# Designing a helical minibinder for a Paenibacillus response regulator

The site on this Paenibacillus response regulator poses a problem of mixed chemistry. Hydrophobic side chains on its helices lie beside acidic and basic groups and an exposed loop, so a binder has to cover nonpolar surface while accommodating polar neighbors.

Target sequence: MLVLKKKLLIVDDQYAIRKLLEEMFRSEDYETFEACNGEQALQLLDQEAPDLVLLDMKMPGLSGLELIDMIGQRERKTIVVVITAYKELELVQRTNQFEPTMEFAKPFDIYEVKDAVRDLLHMDAVVI

Starting minibinder: SEDELIEEVKERLRDAEKEFEPYMKKHPDDDGDKPEIDEYLELIAHLRQALYQLEEEREKKQAQ

Structure prediction before any mutation:
């Protein structure tokens, strides 16, 4: 039985952070897609239908709050994990129409984020 | 592999520090209100924490 890779969309305007996240999830279990702004993220949401989005709130152009709401309005249910600086984290928790599934502050714990993504995607249950 | 991730983080940190350090030496009194300064400081702190976590975990495995 073939197990399909989970699709992760990484949205962050910082190249080094996108590369860190890409390398963190480099495995047979994941296929990663990267966007450096909200407009690219919306295109990839349509084209690839990712299972989970890792999203930085601080981006040029379309704001992270706007993107979370746009993702939440779509018929396909996409898991949203926010990874952002402390100063933006409070805004996500208080003001958004659609709540992200989970939030992490930068700098994030690599192993906590890896475990959270695996748990949110229920990957261990599929193997058993 | 974990070693490959460590080397990627080291390279990204080295690049970020090389880009940021000359700017701060020229403007030591800049209080960091400029967005590009905040972005560099955030990135460098993040990469240093990531490197610390990765190297700590590798040391634990080597001690076994």
């Amino acid at each position: 039985m073939l197990v399909l890779k989970k699709k992760l969309l990484i949205v962050d305007d910082q190249y080094a952070i996108r590369k860190l996240l890409e390398e963190m999830f480099r495995s047979e279990d994941y296929e990663t897609f990267e966007a450096c702004n909200g407009e690219q993220a919306l295109q990839l949401l349509d084209q690839e239908a990712p299972d989970l989005v890792l999203l930085d709130m601080k981006m040029p152009g379309l704001s992270g709050l706007e993107l979370i709401d746009m993702i939440g309005q779509r018929e396909r249910k996409t898991i949203v994990v926010v990874i952002t600086a402390y100063k933006e984290l409070e805004l996500v928790q208080r003001t958004n129409q659609f709540e992200p599934t989970m939030e992490f502050a930068k700098p994030f714990d690599i192993y906590e984020v890896k475990d959270a993504v695996r748990d949110l995607l229920h990957m261990d249950a599929v193997v058993i | 592999s974990e070693d490959e991730l460590i080397e990627e983080v080291k390279e990204r940190l080295r690049d970020a520090e090389k880009e940021f350090e000359p700017y701060m030496k020229k403007h030591p009194d800049d209080d960091g209100d400029k967005p590009e300064i905040d972005e560099y400081l955030e990135l460098i702190a993040h990469l240093r924490q990531a490197l610390y976590q990765l190297e700590e975990e590798r040391e634990k495995k080597q001690a076994q």

All structures here are computed, and each effect on binding is a prediction drawn from a modelled interface, not a measurement. Every candidate is compared with the parent, the best design up to that point. Mutations are always in the binder.

## 1. Positions 42 and 54

For E to Q at position 42 with L to F at position 54, the call is that predicted binding is down. In the parent, binder E42 grazes target A85 and K106, while L54 rests on target I110. The candidate has no reliable pose, and neither mutation can be singled out.

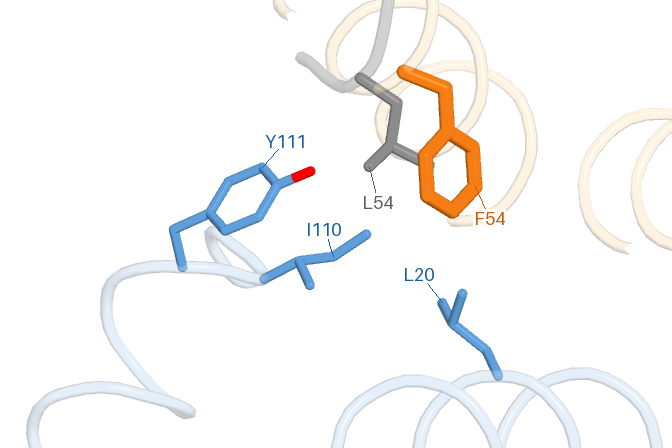
L to F at 54 near target L20, I110 and Y111, with the old side chain gray, the new one orange and target residues blue. Each close-up shows one of several predicted models, with close polar atoms joined by dashes; a bond that most other predictions lack is treated as absent in the text.

## 2. Position 54

L to T at position 54 against the parent: the predicted advantage goes to the parent. Threonine is shorter and more polar than leucine and may cover target I110 less well, though the modelled complex is too uncertain to tell.

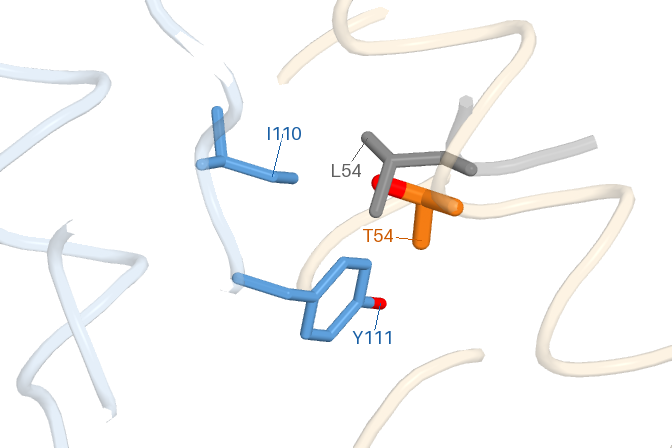
L to T at 54, with target I110 and Y111.

## 3. Positions 16 and 46

Introduced together, A to T at position 16 and H to Q at position 46 produce a large predicted gain in binding. Binder T16 only brushes target A16. Q46 keeps histidine's packing on target I17, P107 and F108, gives up K106, and adds a hydrogen bond to the F108 backbone. Binder Q53 gains packing on target I110 and Y111, while A50 loses I110.

A flexible amide suits an exposed backbone, so the new bond is a plausible cause, although neither mutation is tested alone. Both carry forward.

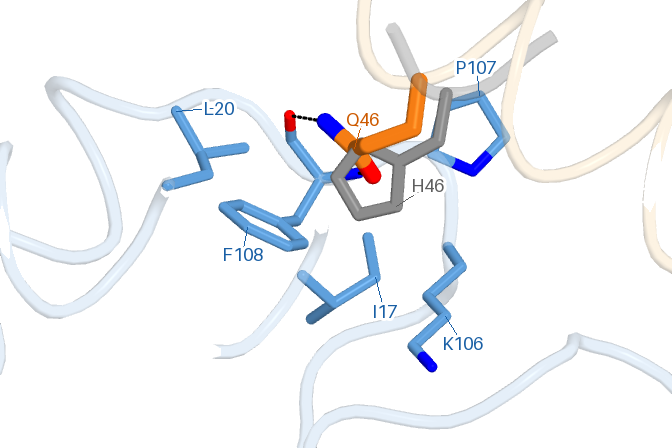
H to Q at 46, with target I17, L20, K106, P107 and F108.

## 4. Position 53

Grafting Q to F at position 53 onto the parent greatly loosens its predicted grip. Binder Q53 hydrogen-bonds to target D109 and the I110 backbone while lying against D109, I110 and Y111. A phenyl ring can make neither bond, which may be why no dependable pose emerges.

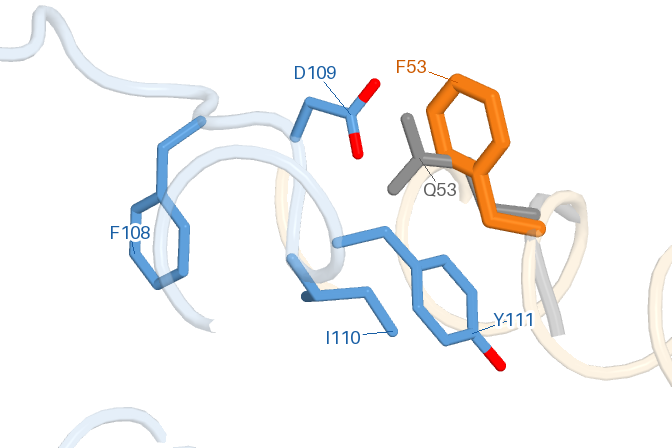
Q to F at 53, with target F108 through Y111.

## 5. Position 9

V to F at position 9 is predicted to bind more weakly than the parent. Valine skims target L20, whereas phenylalanine packs against K19 and L20. Binder E42 gains contact with target K106, but E8 loses K19, suggesting that the ring crowds out a neighbor.

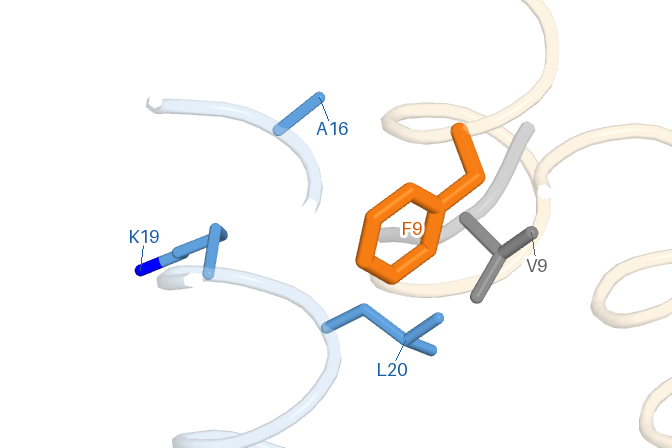
V to F at 9, with target A16, K19 and L20.

## 6. Position 54

For L to T at position 54 in the current parent, predicted binding is up. The side chain shifts from target I110 to Y111, and binder A50 takes over packing on I110 from Q53. Binder E4 and E39 also approach the like charges of target E23 and D13, respectively.

The same mutation loses in candidate 2, so its value appears to depend on the changes at 16 and 46. T54 carries forward.

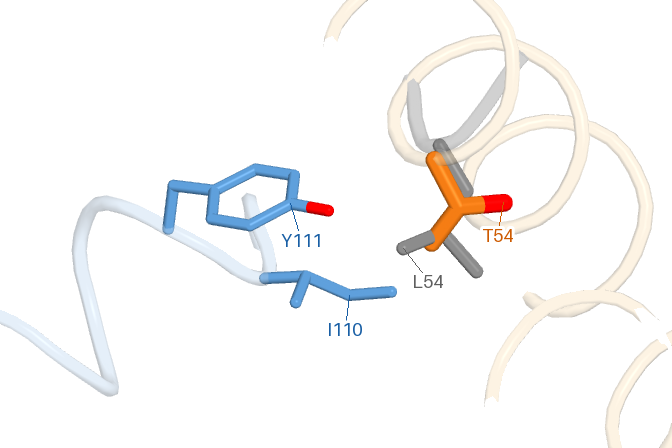
L to T at 54, with target I110 and Y111.

## 7. Positions 35 and 39

P to E at position 35 with E to D at position 39, against the parent: the predicted advantage goes to the candidate. Binder P35 has no lasting contact, and E39 sits near the acidic target D13. Both new carboxylates form salt bridges with target K58, and binder E42 packs on K106. Trading repulsion for attraction probably explains the pair's gain, and both carry forward.

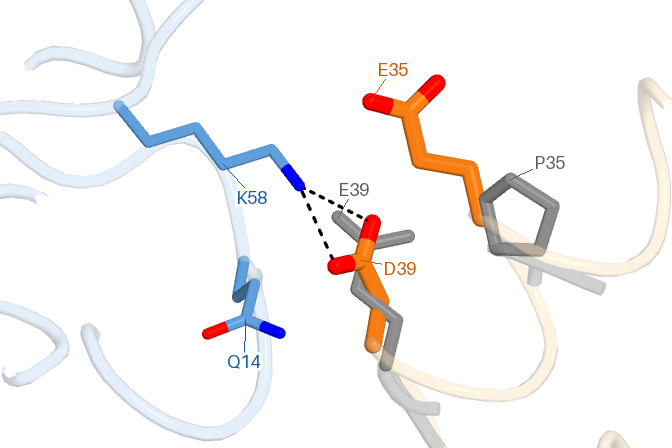
P to E at 35 and E to D at 39, with target Q14 and K58.

## 8. Position 12

Introduced into the parent, R to L at position 12 produces no net change in predicted binding. Arginine lies across target Y15, A16 and K19, and leucine exchanges Y15 for L20. Packing seems to matter more here than charge. The parent keeps R12.

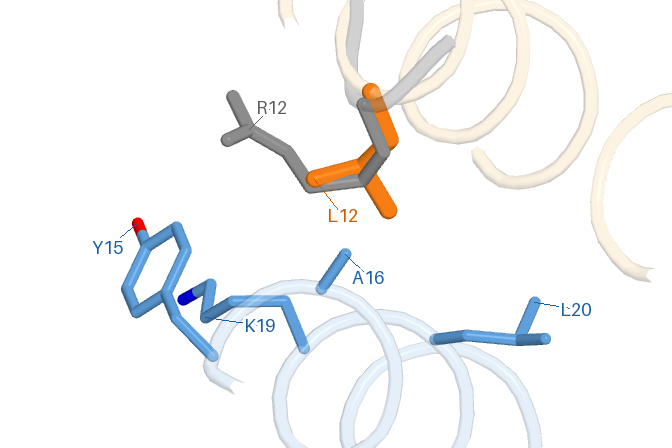
R to L at 12, with target Y15, A16, K19 and L20.

## 9. Position 53

Grafting Q to L at position 53 onto the parent sharply weakens its predicted hold, and the pose becomes uncertain. Leucine is near glutamine in size but cannot hydrogen-bond to target D109 or the I110 backbone. Taken with the phenylalanine result, this points to a need for the amide.

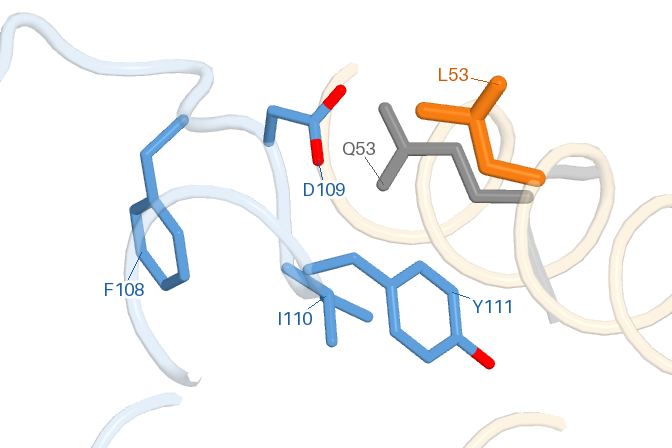
Q to L at 53, laid onto the parent's pose, with target F108 through Y111.

## 10. Position 45

A to I at position 45 is predicted to be far weaker than the parent. Binder A45 makes no consistent target contact, and the candidate lacks a trustworthy pose, so contacts offer no explanation. A bulky, β-branched residue might disturb the helix or its approach.

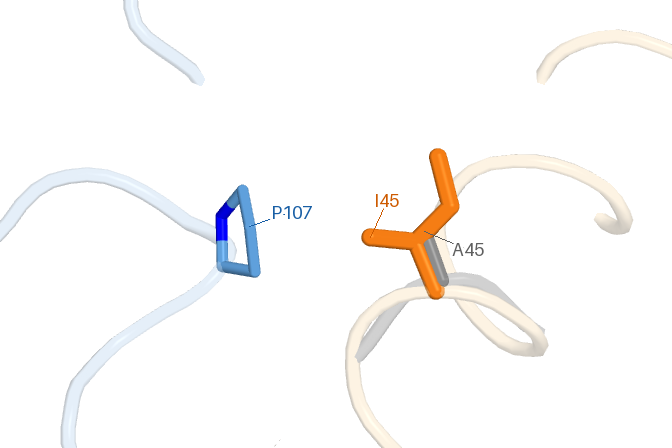
A to I at 45, laid onto the parent's pose, with target P107.

## 11. Positions 47 and 53

For L to A at position 47 with Q to L at position 53, predicted binding is far down, with no settled pose. Binder L47 only lightly touches target A16 and L20 in the parent. Since L53 causes a large loss alone, this says little about A47.

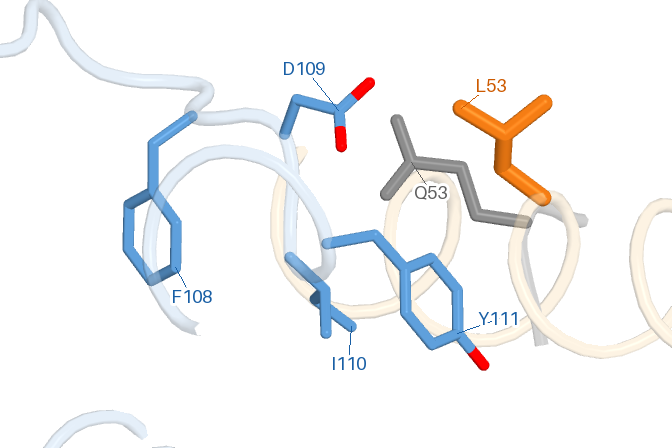
Q to L at 53, laid onto the parent's pose, with target F108 through Y111.

## 12. Positions 4 and 53

E to Q at position 4 with Q to L at position 53, against the parent: a wide predicted advantage to the parent. Neutralizing binder E4 should ease repulsion from target E23, but any benefit fails to offset L53, and the pose is again unreliable.

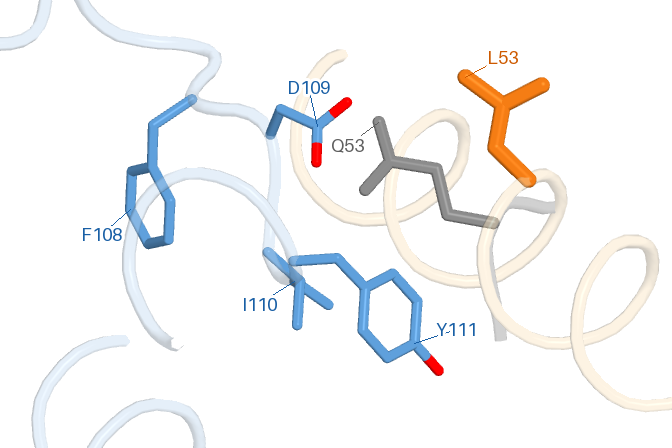
Q to L at 53, laid onto the parent's pose, with target F108 through Y111.

## 13. Positions 5 and 54

Introduced together, L to F at position 5 and T to F at position 54 produce a large predicted loss. Binder L5 packs on target E23 and M24, whereas F5 meets K19, L20 and E23. T54 by now just grazes target I110 and Y111, while F54 packs on L20 and I110. Binder A45 gains target P107, and E4 and E8 leave E23. The rings seem to push the binder into a poorer position.

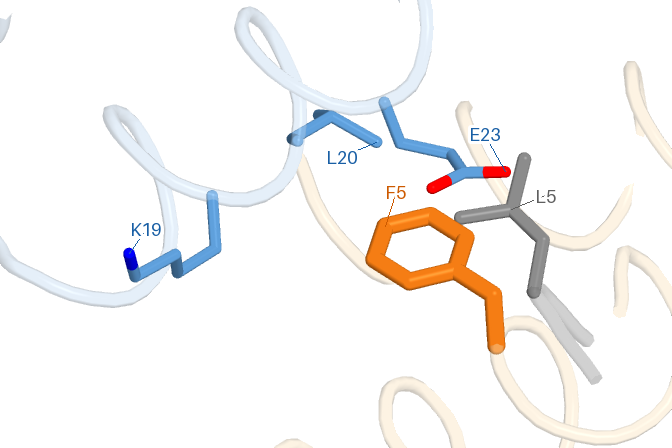
L to F at 5, with the parent laid onto the new pose and target K19, L20 and E23 drawn.

## 14. Positions 8 and 34

Grafting E to L at position 8 and K to E at position 34 onto the parent loosens its predicted grip. L8 retains packing on target K19 and E23 without the repulsion from E23, and position 34 has no steady contact either way. However, binder R12 loses target K19 and E42 loses K106, which may outweigh that relief.

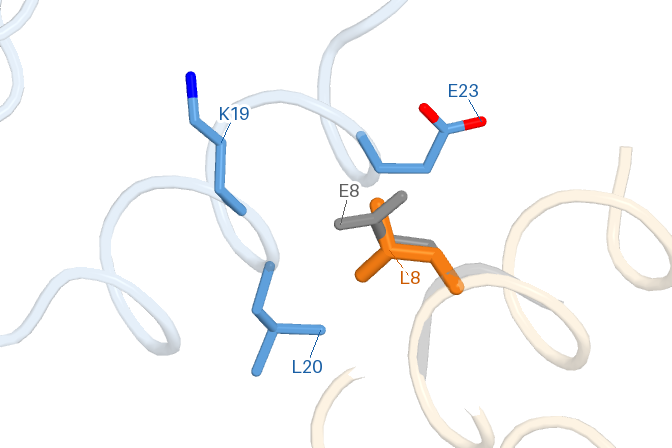
E to L at 8, with target K19, L20 and E23.

## 15. Positions 8 and 9

E to L at position 8 with V to A at position 9 is predicted to be much weaker than the parent. L8 again packs on target K19 and E23, and binder R12 again loses K19. A9 also gives up valine's light touch on target L20. With candidate 5, this hints that position 9 prefers a medium size, though A9 is not tested alone.

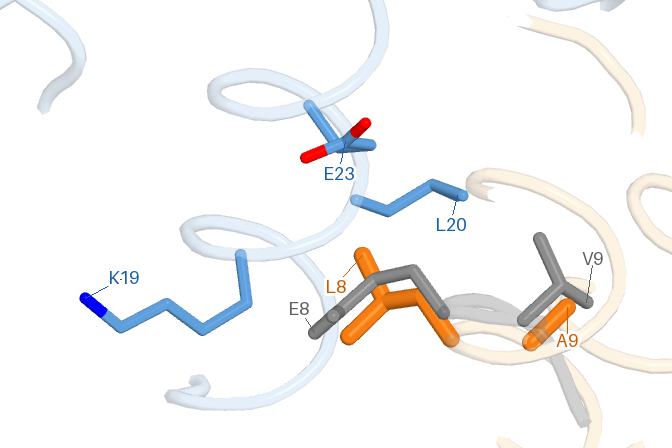
E to L at 8 and V to A at 9, with target K19, L20 and E23.

## 16. Position 49

For Q to L at position 49, predicted binding is flat. Leucine keeps the packing on target P107 but drops the hydrogen bond to the F108 backbone. That bond appears dispensable, perhaps because binder Q46 also engages this backbone. Q49 stays.

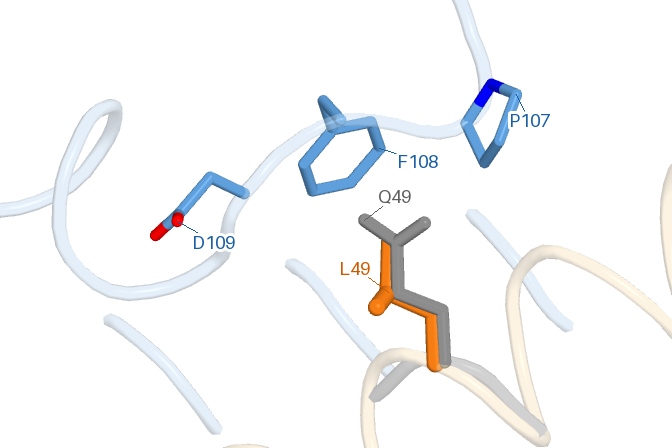
Q to L at 49, with target P107, F108 and D109.

## 17. Positions 12 and 46

R to F at position 12 with Q to L at position 46, against the parent: the prediction heavily favors the parent. The candidate has no credible pose. L46 cannot hydrogen-bond to the target F108 backbone, a likely cost, but F12 could also fit poorly where arginine covers Y15, A16 and K19.

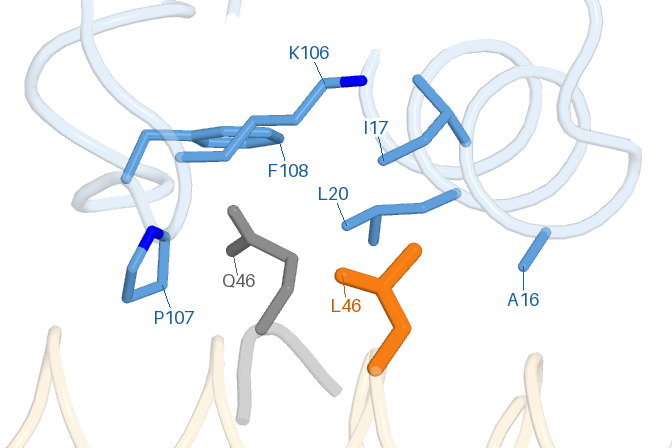
Q to L at 46, with target A16, I17, L20 and K106 through F108.

## 18. Position 2

Introduced into the parent, E to V at position 2 leaves predicted binding about the same. A hydrogen bond to target Y111 becomes a glancing contact, and binder E42 loses target K106. Neither interaction seems essential, and E2 stays.

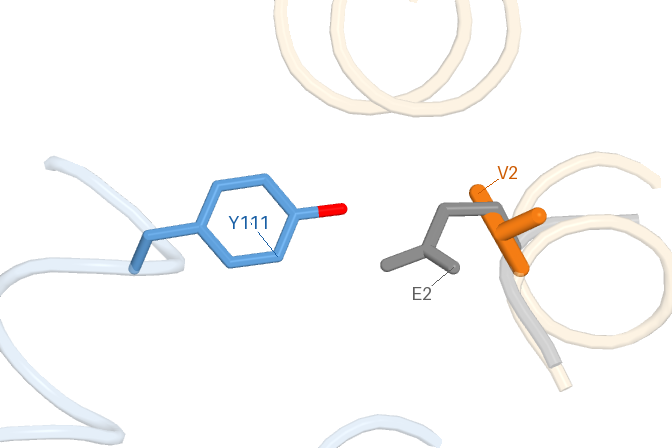
E to V at 2, with target Y111.

## 19. Positions 8 and 57

Grafting E to D at position 8 and E to S at position 57 onto the parent greatly loosens its predicted grip. The shorter D8 still contacts target E23 but no longer K19, while S57 keeps contact with Y111. Binder L5 loses target M24 and R12 loses Y15, suggesting that the first helix sits less snugly. The two mutations' shares are unresolved.

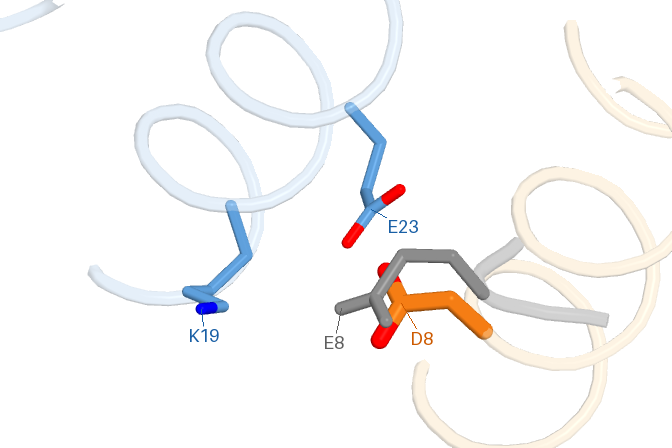
E to D at 8, with target K19 and E23.

## What the predictions favor

The best design is candidate 7, which carries T16, E35, D39, Q46 and T54. Its modelled interface is confident, and its predicted binding is far better than the starting design's.

Final sequence: SEDELIEEVKERLRDTEKEFEPYMKKHPDDDGDKEEIDDYLELIAQLRQALYQTEEEREKKQAQ

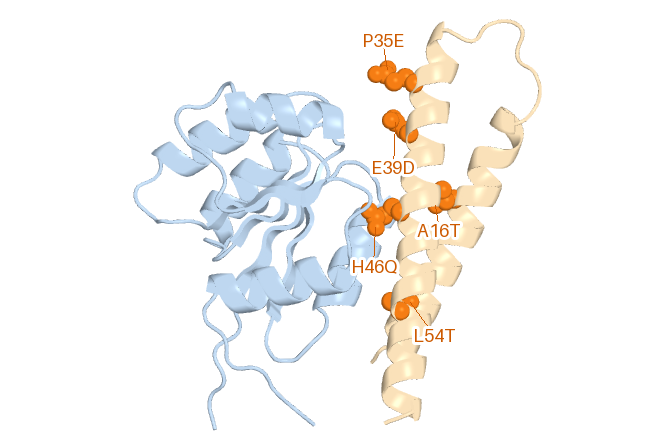
The final complex, with the target pale blue, the binder pale orange and side chains that differ from the start as orange spheres.

The predictions favor polar anchors along target F108 to I110: glutamine at binder position 53 most clearly, and probably at 46. Acids at 35 and 39 suit target K58. Binder L5, L43 and A50 cover the hydrophobic patch of target A16, I17, L20, M24 and I110, while E57 rests on Y111. Position 54 does best with threonine once T16 and Q46 are present, and positions 2, 12 and 49 each tolerate an aliphatic replacement.

The changes to avoid are hydrophobic residues at 53 and extra bulk at 9 or 45. Aromatics at 5 and 54 and replacements of E8 also fare poorly, though only paired mutations test them. On this surface, the predictions favor well-placed hydrogen bonds and complementary charge over added hydrophobic bulk.